User: The target is a UmuC domain-containing protein from malvids.

Target sequence: MPGFIACKLCPELIFVPTDFKKYNYYSDLTRKVFRNYDPNFMAASLDEAYLDITEVCRERGITSAEIAEELRSRVYEETGLTCSAGVAANRLLAKVLLDVS

Starting antibody Fv, numbered sequentially along each chain: VH: DVQLQESGPSLVKPSQTLSLTCSVTGDSIEYRYRSWIRKFPGNRLEYMGYVGYGGGPSYNPSLKSRISITRDTSKNQYYLDLNSVTTEDTATYYCANPPLKYWGQGTLVTVSA VL: DIVLTQSPATLSVTPGNSVSLSCRASQSISTFLHWYQQKSHESPRLLIKYASIRESGIPSRFRGRGRGTRFRLSINSVETEDFGMYFCQQSRSHPPTFGGGTKLEIK

All structures and binding effects here are computational predictions, not measurements.

What happens with heavy-chain Y31P and Y33H plus light-chain R92P?

Reply: Heavy-chain Y31 rests against target K22, Y25 and Y26, heavy-chain Y33 meets target Y76 and E77, and light-chain R92 forms a salt bridge with target E69. The mutant scores far below the starting sequence, which remains the parent. It cannot be placed reliably on the target. The prolines may distort their loops, but no mutation can be blamed individually.

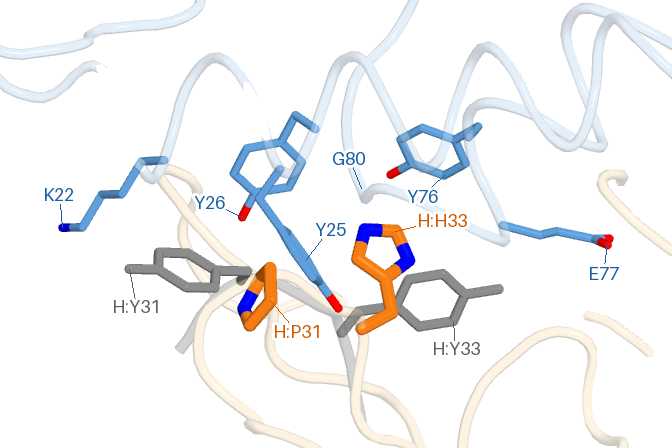
Heavy-chain Y31P and Y33H, with old side chains gray, new ones orange, and target residues including Y25, Y26 and Y76 blue. The close-ups each come from a single predicted structure, whose polar contacts are dashed; the text counts only contacts that most of the models share.

User: What about heavy-chain P99A?

Reply: The proline packs against target E77. The mutation is predicted to be neutral and is not kept. Alanine only grazes target E77 and E78, but new contacts, including heavy-chain R32 against target L29, may compensate.

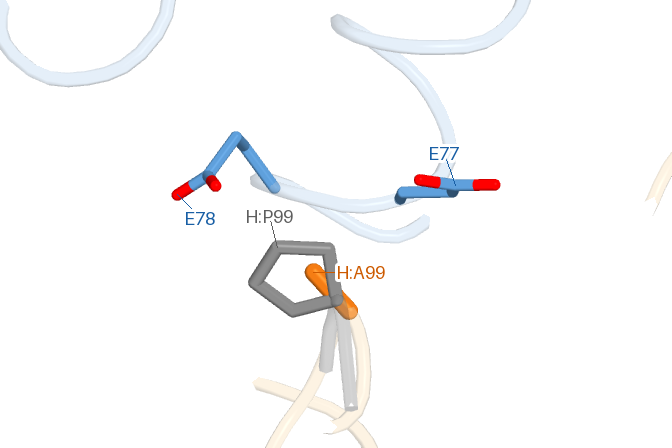
Heavy-chain P99A beside target E77 and E78.

User: And light-chain Y50H with R92E?

Reply: The tyrosine lies against target E70, S73 and R74 and hydrogen-bonds to S73 and E77, while the arginine pairs with target E69. Predicted binding is much weaker, with no dependable pose. Lost tyrosine contacts and repulsion from target E69 are both plausible causes.

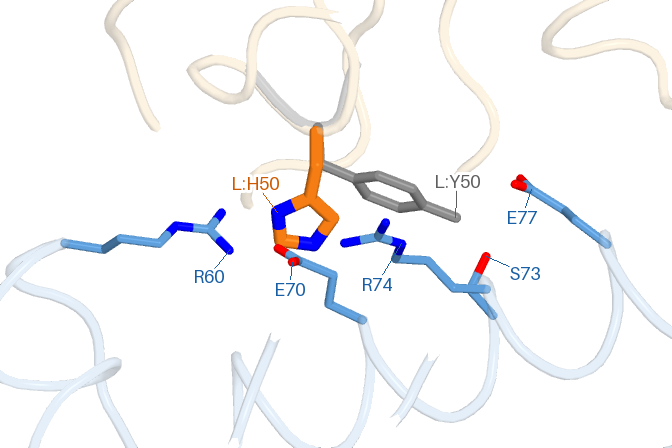
Light-chain Y50H overlaid on the parent's pose, near target E70, S73, R74 and E77.

User: How does heavy-chain Y53N with light-chain A51M fare?

Reply: The tyrosine hydrogen-bonds to target K22 and touches Y26; the alanine has no consistent contact. This mutant scores above the parent sequence and replaces it. Asparagine hydrogen-bonds to target Y26 and the T79 backbone, while methionine reaches target I62. The gain could come from either the polar contacts or the added hydrophobic packing.

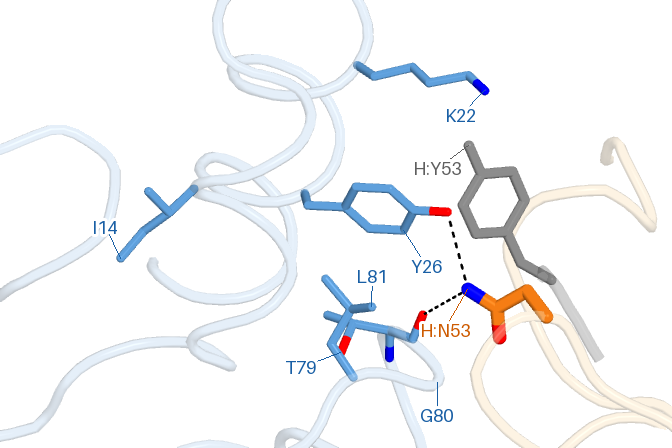
Heavy-chain Y53N among target K22, Y26 and T79.

User: What do heavy-chain R32Y and N53M do?

Reply: The arginine touches target L29 and forms a salt bridge with E78; the asparagine bonds to target Y26 and T79. The pair is expected to reduce affinity. Tyrosine now lies against target E78 and T79, and methionine against G80, packing that apparently fails to make up for the lost polar interactions.

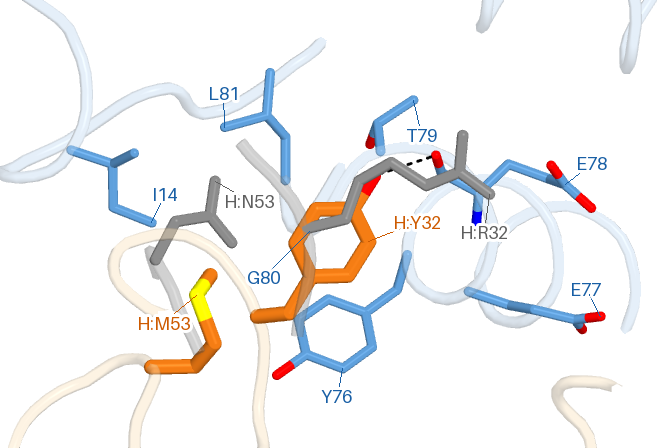
Heavy-chain R32Y and N53M near target E78, T79 and G80.

User: What about heavy-chain P98F and P99A with light-chain S52D?

Reply: Heavy-chain P98 skims target E77, heavy-chain P99 packs against it, and the serine just reaches target R60. The combination is predicted to strengthen binding and becomes the parent sequence. Phenylalanine covers target Y76 and E77, aspartate forms a salt bridge with target R60, and alanine makes little contact. Since P99A alone is predicted to be neutral in the starting sequence, the aromatic packing, the charge pair or both probably account for the gain.

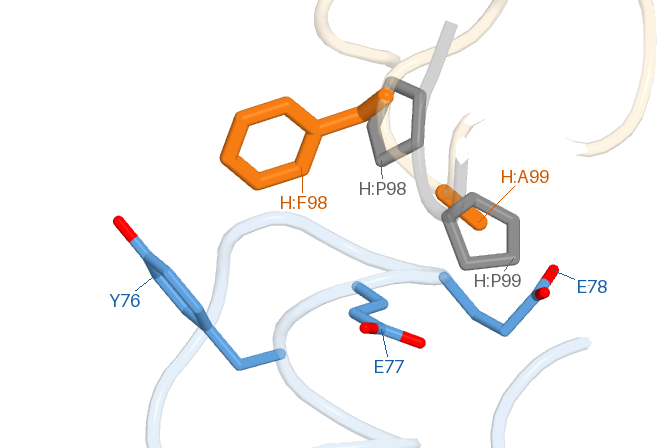
Heavy-chain P98F and P99A beside target Y76, E77 and E78.

User: And heavy-chain Y31L with Y33E?

Reply: Heavy-chain Y31 sits against target K22, Y25 and Y26, with a backbone hydrogen bond to Y26; heavy-chain Y33 now touches target G80. The mutant scores far below the parent sequence. Leucine keeps the packing partners without the hydrogen bond, and glutamate hardly reaches target G80. Losing the rings may be costly, as may adding negative charge near an acidic stretch of the target.

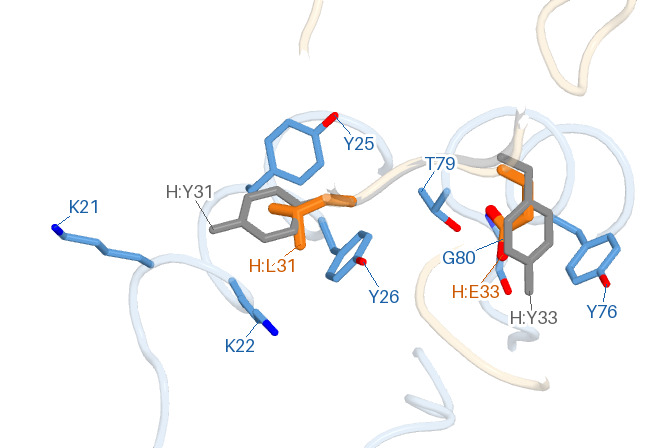
Heavy-chain Y31L and Y33E with target K22, Y25, Y26 and G80.

User: What does light-chain F32L do?

Reply: The phenylalanine contacts target E69, E70 and S73. The mutation is expected to enhance affinity and joins the parent sequence. Leucine still meets target E70 and S73. Light-chain T31 gains contacts with target I62 and E70, and light-chain R67 with the target's G61 backbone, though light-chain Y50 loses target S73. The smaller side chain may let its neighbors settle more favorably.

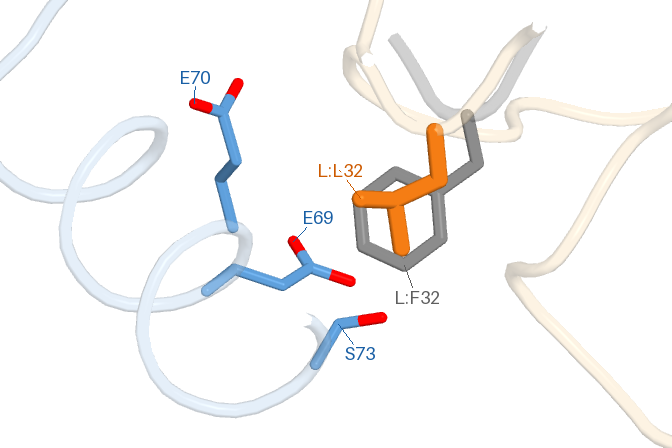
Light-chain F32L beside target E69, E70 and S73.

User: How about heavy-chain Y33H alone?

Reply: In this parent, the tyrosine touches target Y76 and G80 and hydrogen-bonds to the G80 backbone. Predicted binding is about the same, so the parent stays. Histidine retains packing against target G80, which may suffice even though heavy-chain R32 loses its salt bridge to target E78.

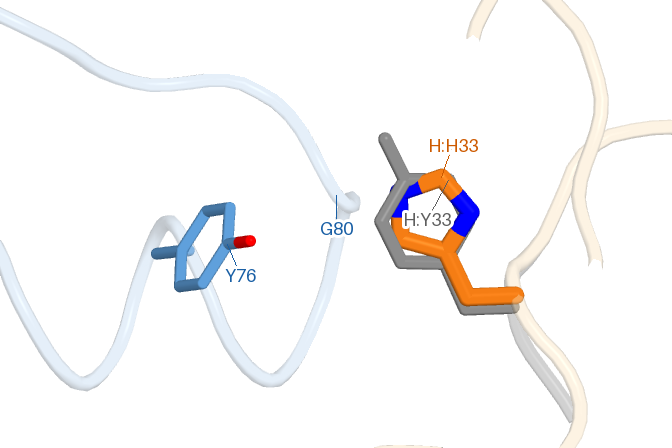
Heavy-chain Y33H near target Y76 and G80.

User: And heavy-chain Y33H together with G56S?

Reply: The tyrosine meets target Y76 and G80, while the glycine has no lasting contact. This mutant scores level with the parent sequence and is not adopted. Histidine touches target G80 and bonds to its backbone. Serine stays off the interface, probably explaining its lack of effect.

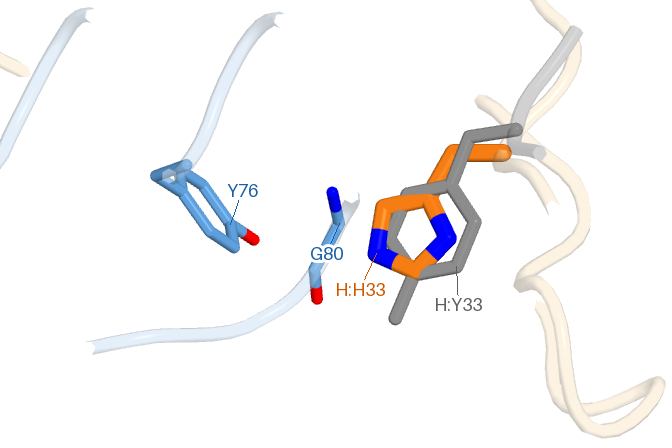
Heavy-chain Y33H with target Y76 and G80.

User: What happens with heavy-chain F98I?

Reply: The phenylalanine lies across target Y76 and E77. Replacing it is predicted to weaken binding. Isoleucine reaches only target E77, suggesting that the ring's contact with Y76 matters.

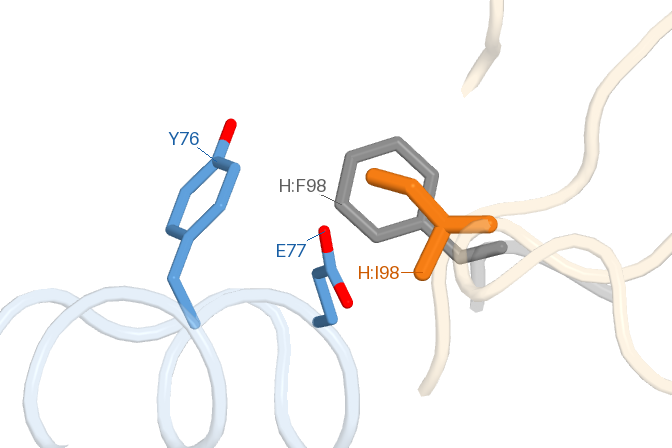
Heavy-chain F98I beside target Y76 and E77.

User: What about heavy-chain Y50T with light-chain L32V and R92L?

Reply: The tyrosine brushes target Y76, the leucine contacts target E70 and S73, and the arginine pairs with target E69. The combination is predicted to be strongly deleterious. Threonine makes no stable contact, valine keeps only target S73, and the new leucine touches target E69 without a salt bridge. Reduced packing and lost charge pairing may both contribute.

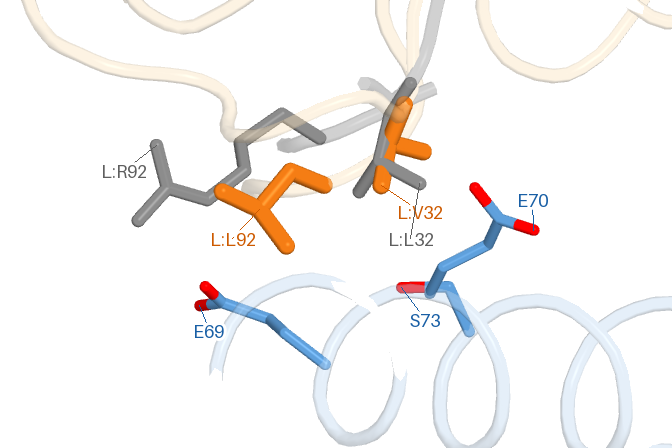
Light-chain L32V and R92L near target E69, E70 and S73.

User: And heavy-chain A99R with light-chain K49L and Y50D?

Reply: The alanine grazes target E77 and E78, and the lysine sits near the like-charged target R74. The tyrosine contacts target R60, E70, R74 and E77. Predicted binding is far weaker, and no reliable pose emerges. Putting aspartate in place of a ring near target glutamates may outweigh any relief from removing the lysine, though the effects cannot be separated.

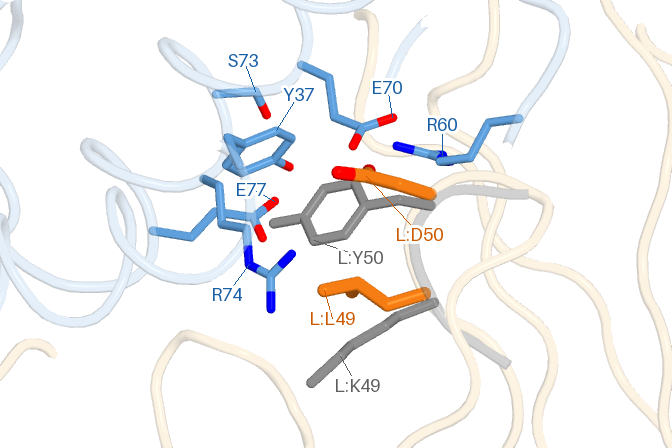
Light-chain K49L and Y50D overlaid on the parent's pose, near target E70, R74 and E77.

User: How does heavy-chain Y31E with light-chain S91Q fare?

Reply: The tyrosine packs against target K22, Y25 and Y26, and the serine hydrogen-bonds to target E77. The mutant scores below the parent sequence. Glutamate forms a salt bridge with target K22, touches Y25 and bonds to Y26, while glutamine preserves the bond to target E77. The new polar contacts may not repay the lost aromatic packing.

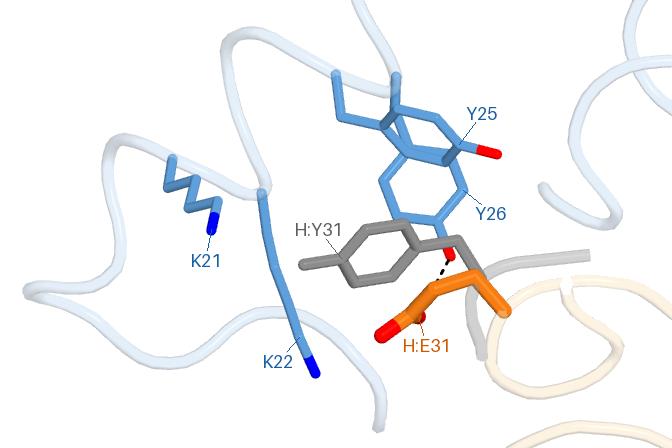
Heavy-chain Y31E among target K21, K22, Y25 and Y26.

User: What does heavy-chain N53L do?

Reply: In the current parent, the asparagine touches target I14. The mutation is expected to leave affinity about unchanged and is not kept. Leucine meets target G80 instead, suggesting that a polar side chain is not essential here.

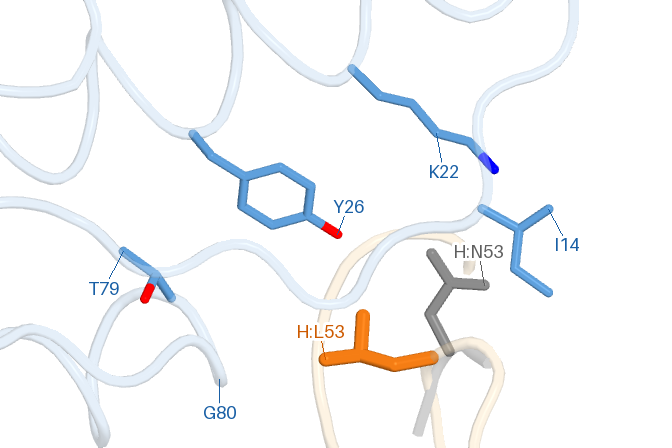
Heavy-chain N53L near target I14, Y26 and G80.

User: And heavy-chain G54M?

Reply: The glycine has no persistent target contact. The mutation is predicted to be neutral, leaving the parent unchanged. Methionine packs against target Y26, G80 and L81, so the contacts do not explain the absence of a gain.

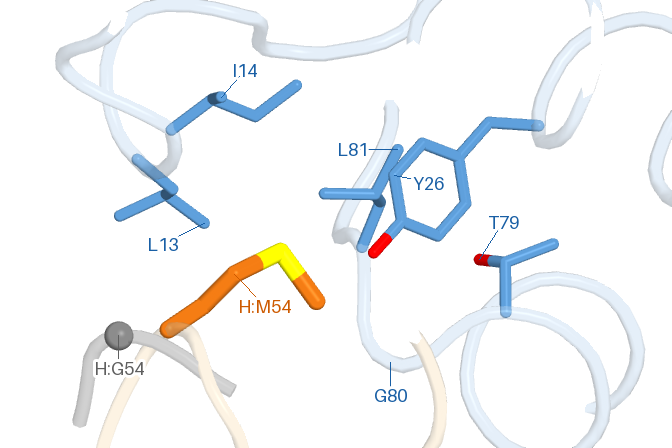
Heavy-chain G54M beside target Y26, G80 and L81.

User: Which sequence is best overall?

Reply: The one carrying heavy-chain Y53N, P98F and P99A with light-chain F32L, A51M and S52D. It scores far above the start, with a confidently predicted interface.

Final sequence: VH: DVQLQESGPSLVKPSQTLSLTCSVTGDSIEYRYRSWIRKFPGNRLEYMGYVGNGGGPSYNPSLKSRISITRDTSKNQYYLDLNSVTTEDTATYYCANFALKYWGQGTLVTVSA VL: DIVLTQSPATLSVTPGNSVSLSCRASQSISTLLHWYQQKSHESPRLLIKYMDIRESGIPSRFRGRGRGTRFRLSINSVETEDFGMYFCQQSRSHPPTFGGGTKLEIK

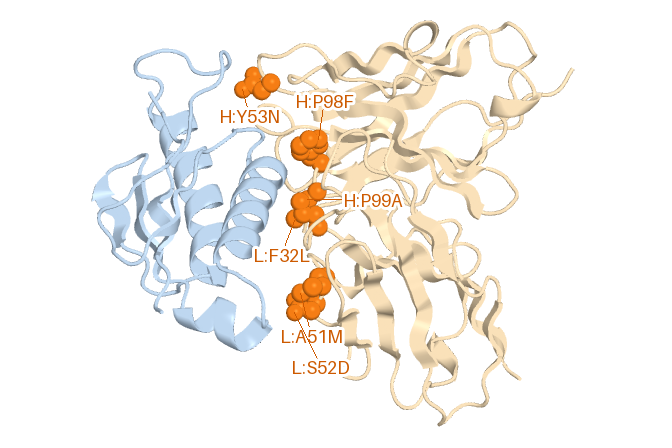
The final complex, with the target pale blue, the antibody pale orange, and side chains that differ from the start as orange spheres.

User: What does this target want from a binder?

Reply: The predictions favor aromatic rings against its helices: heavy-chain Y31 on target K22, Y25 and Y26, heavy-chain F98 on target Y76 and E77, and light-chain Y50 on target E70 and R74. At light-chain position 32, however, they prefer leucine to phenylalanine. Of these preferences, only heavy-chain F98 and light-chain L32 are isolated by single mutations.

The favored sequence also matches charges, pairing light-chain R92, R67 and D52 with target E69, E66 and R60, respectively. Heavy-chain R32 pairs with target E78, although that bridge can disappear without a predicted penalty. The heavy chain tolerates histidine at 33, leucine at 53, methionine at 54 and serine at 56, with no expected gain.

The predictions argue against combinations that strip out the key rings, replace light-chain R92, or put acidic side chains beside the target's glutamates.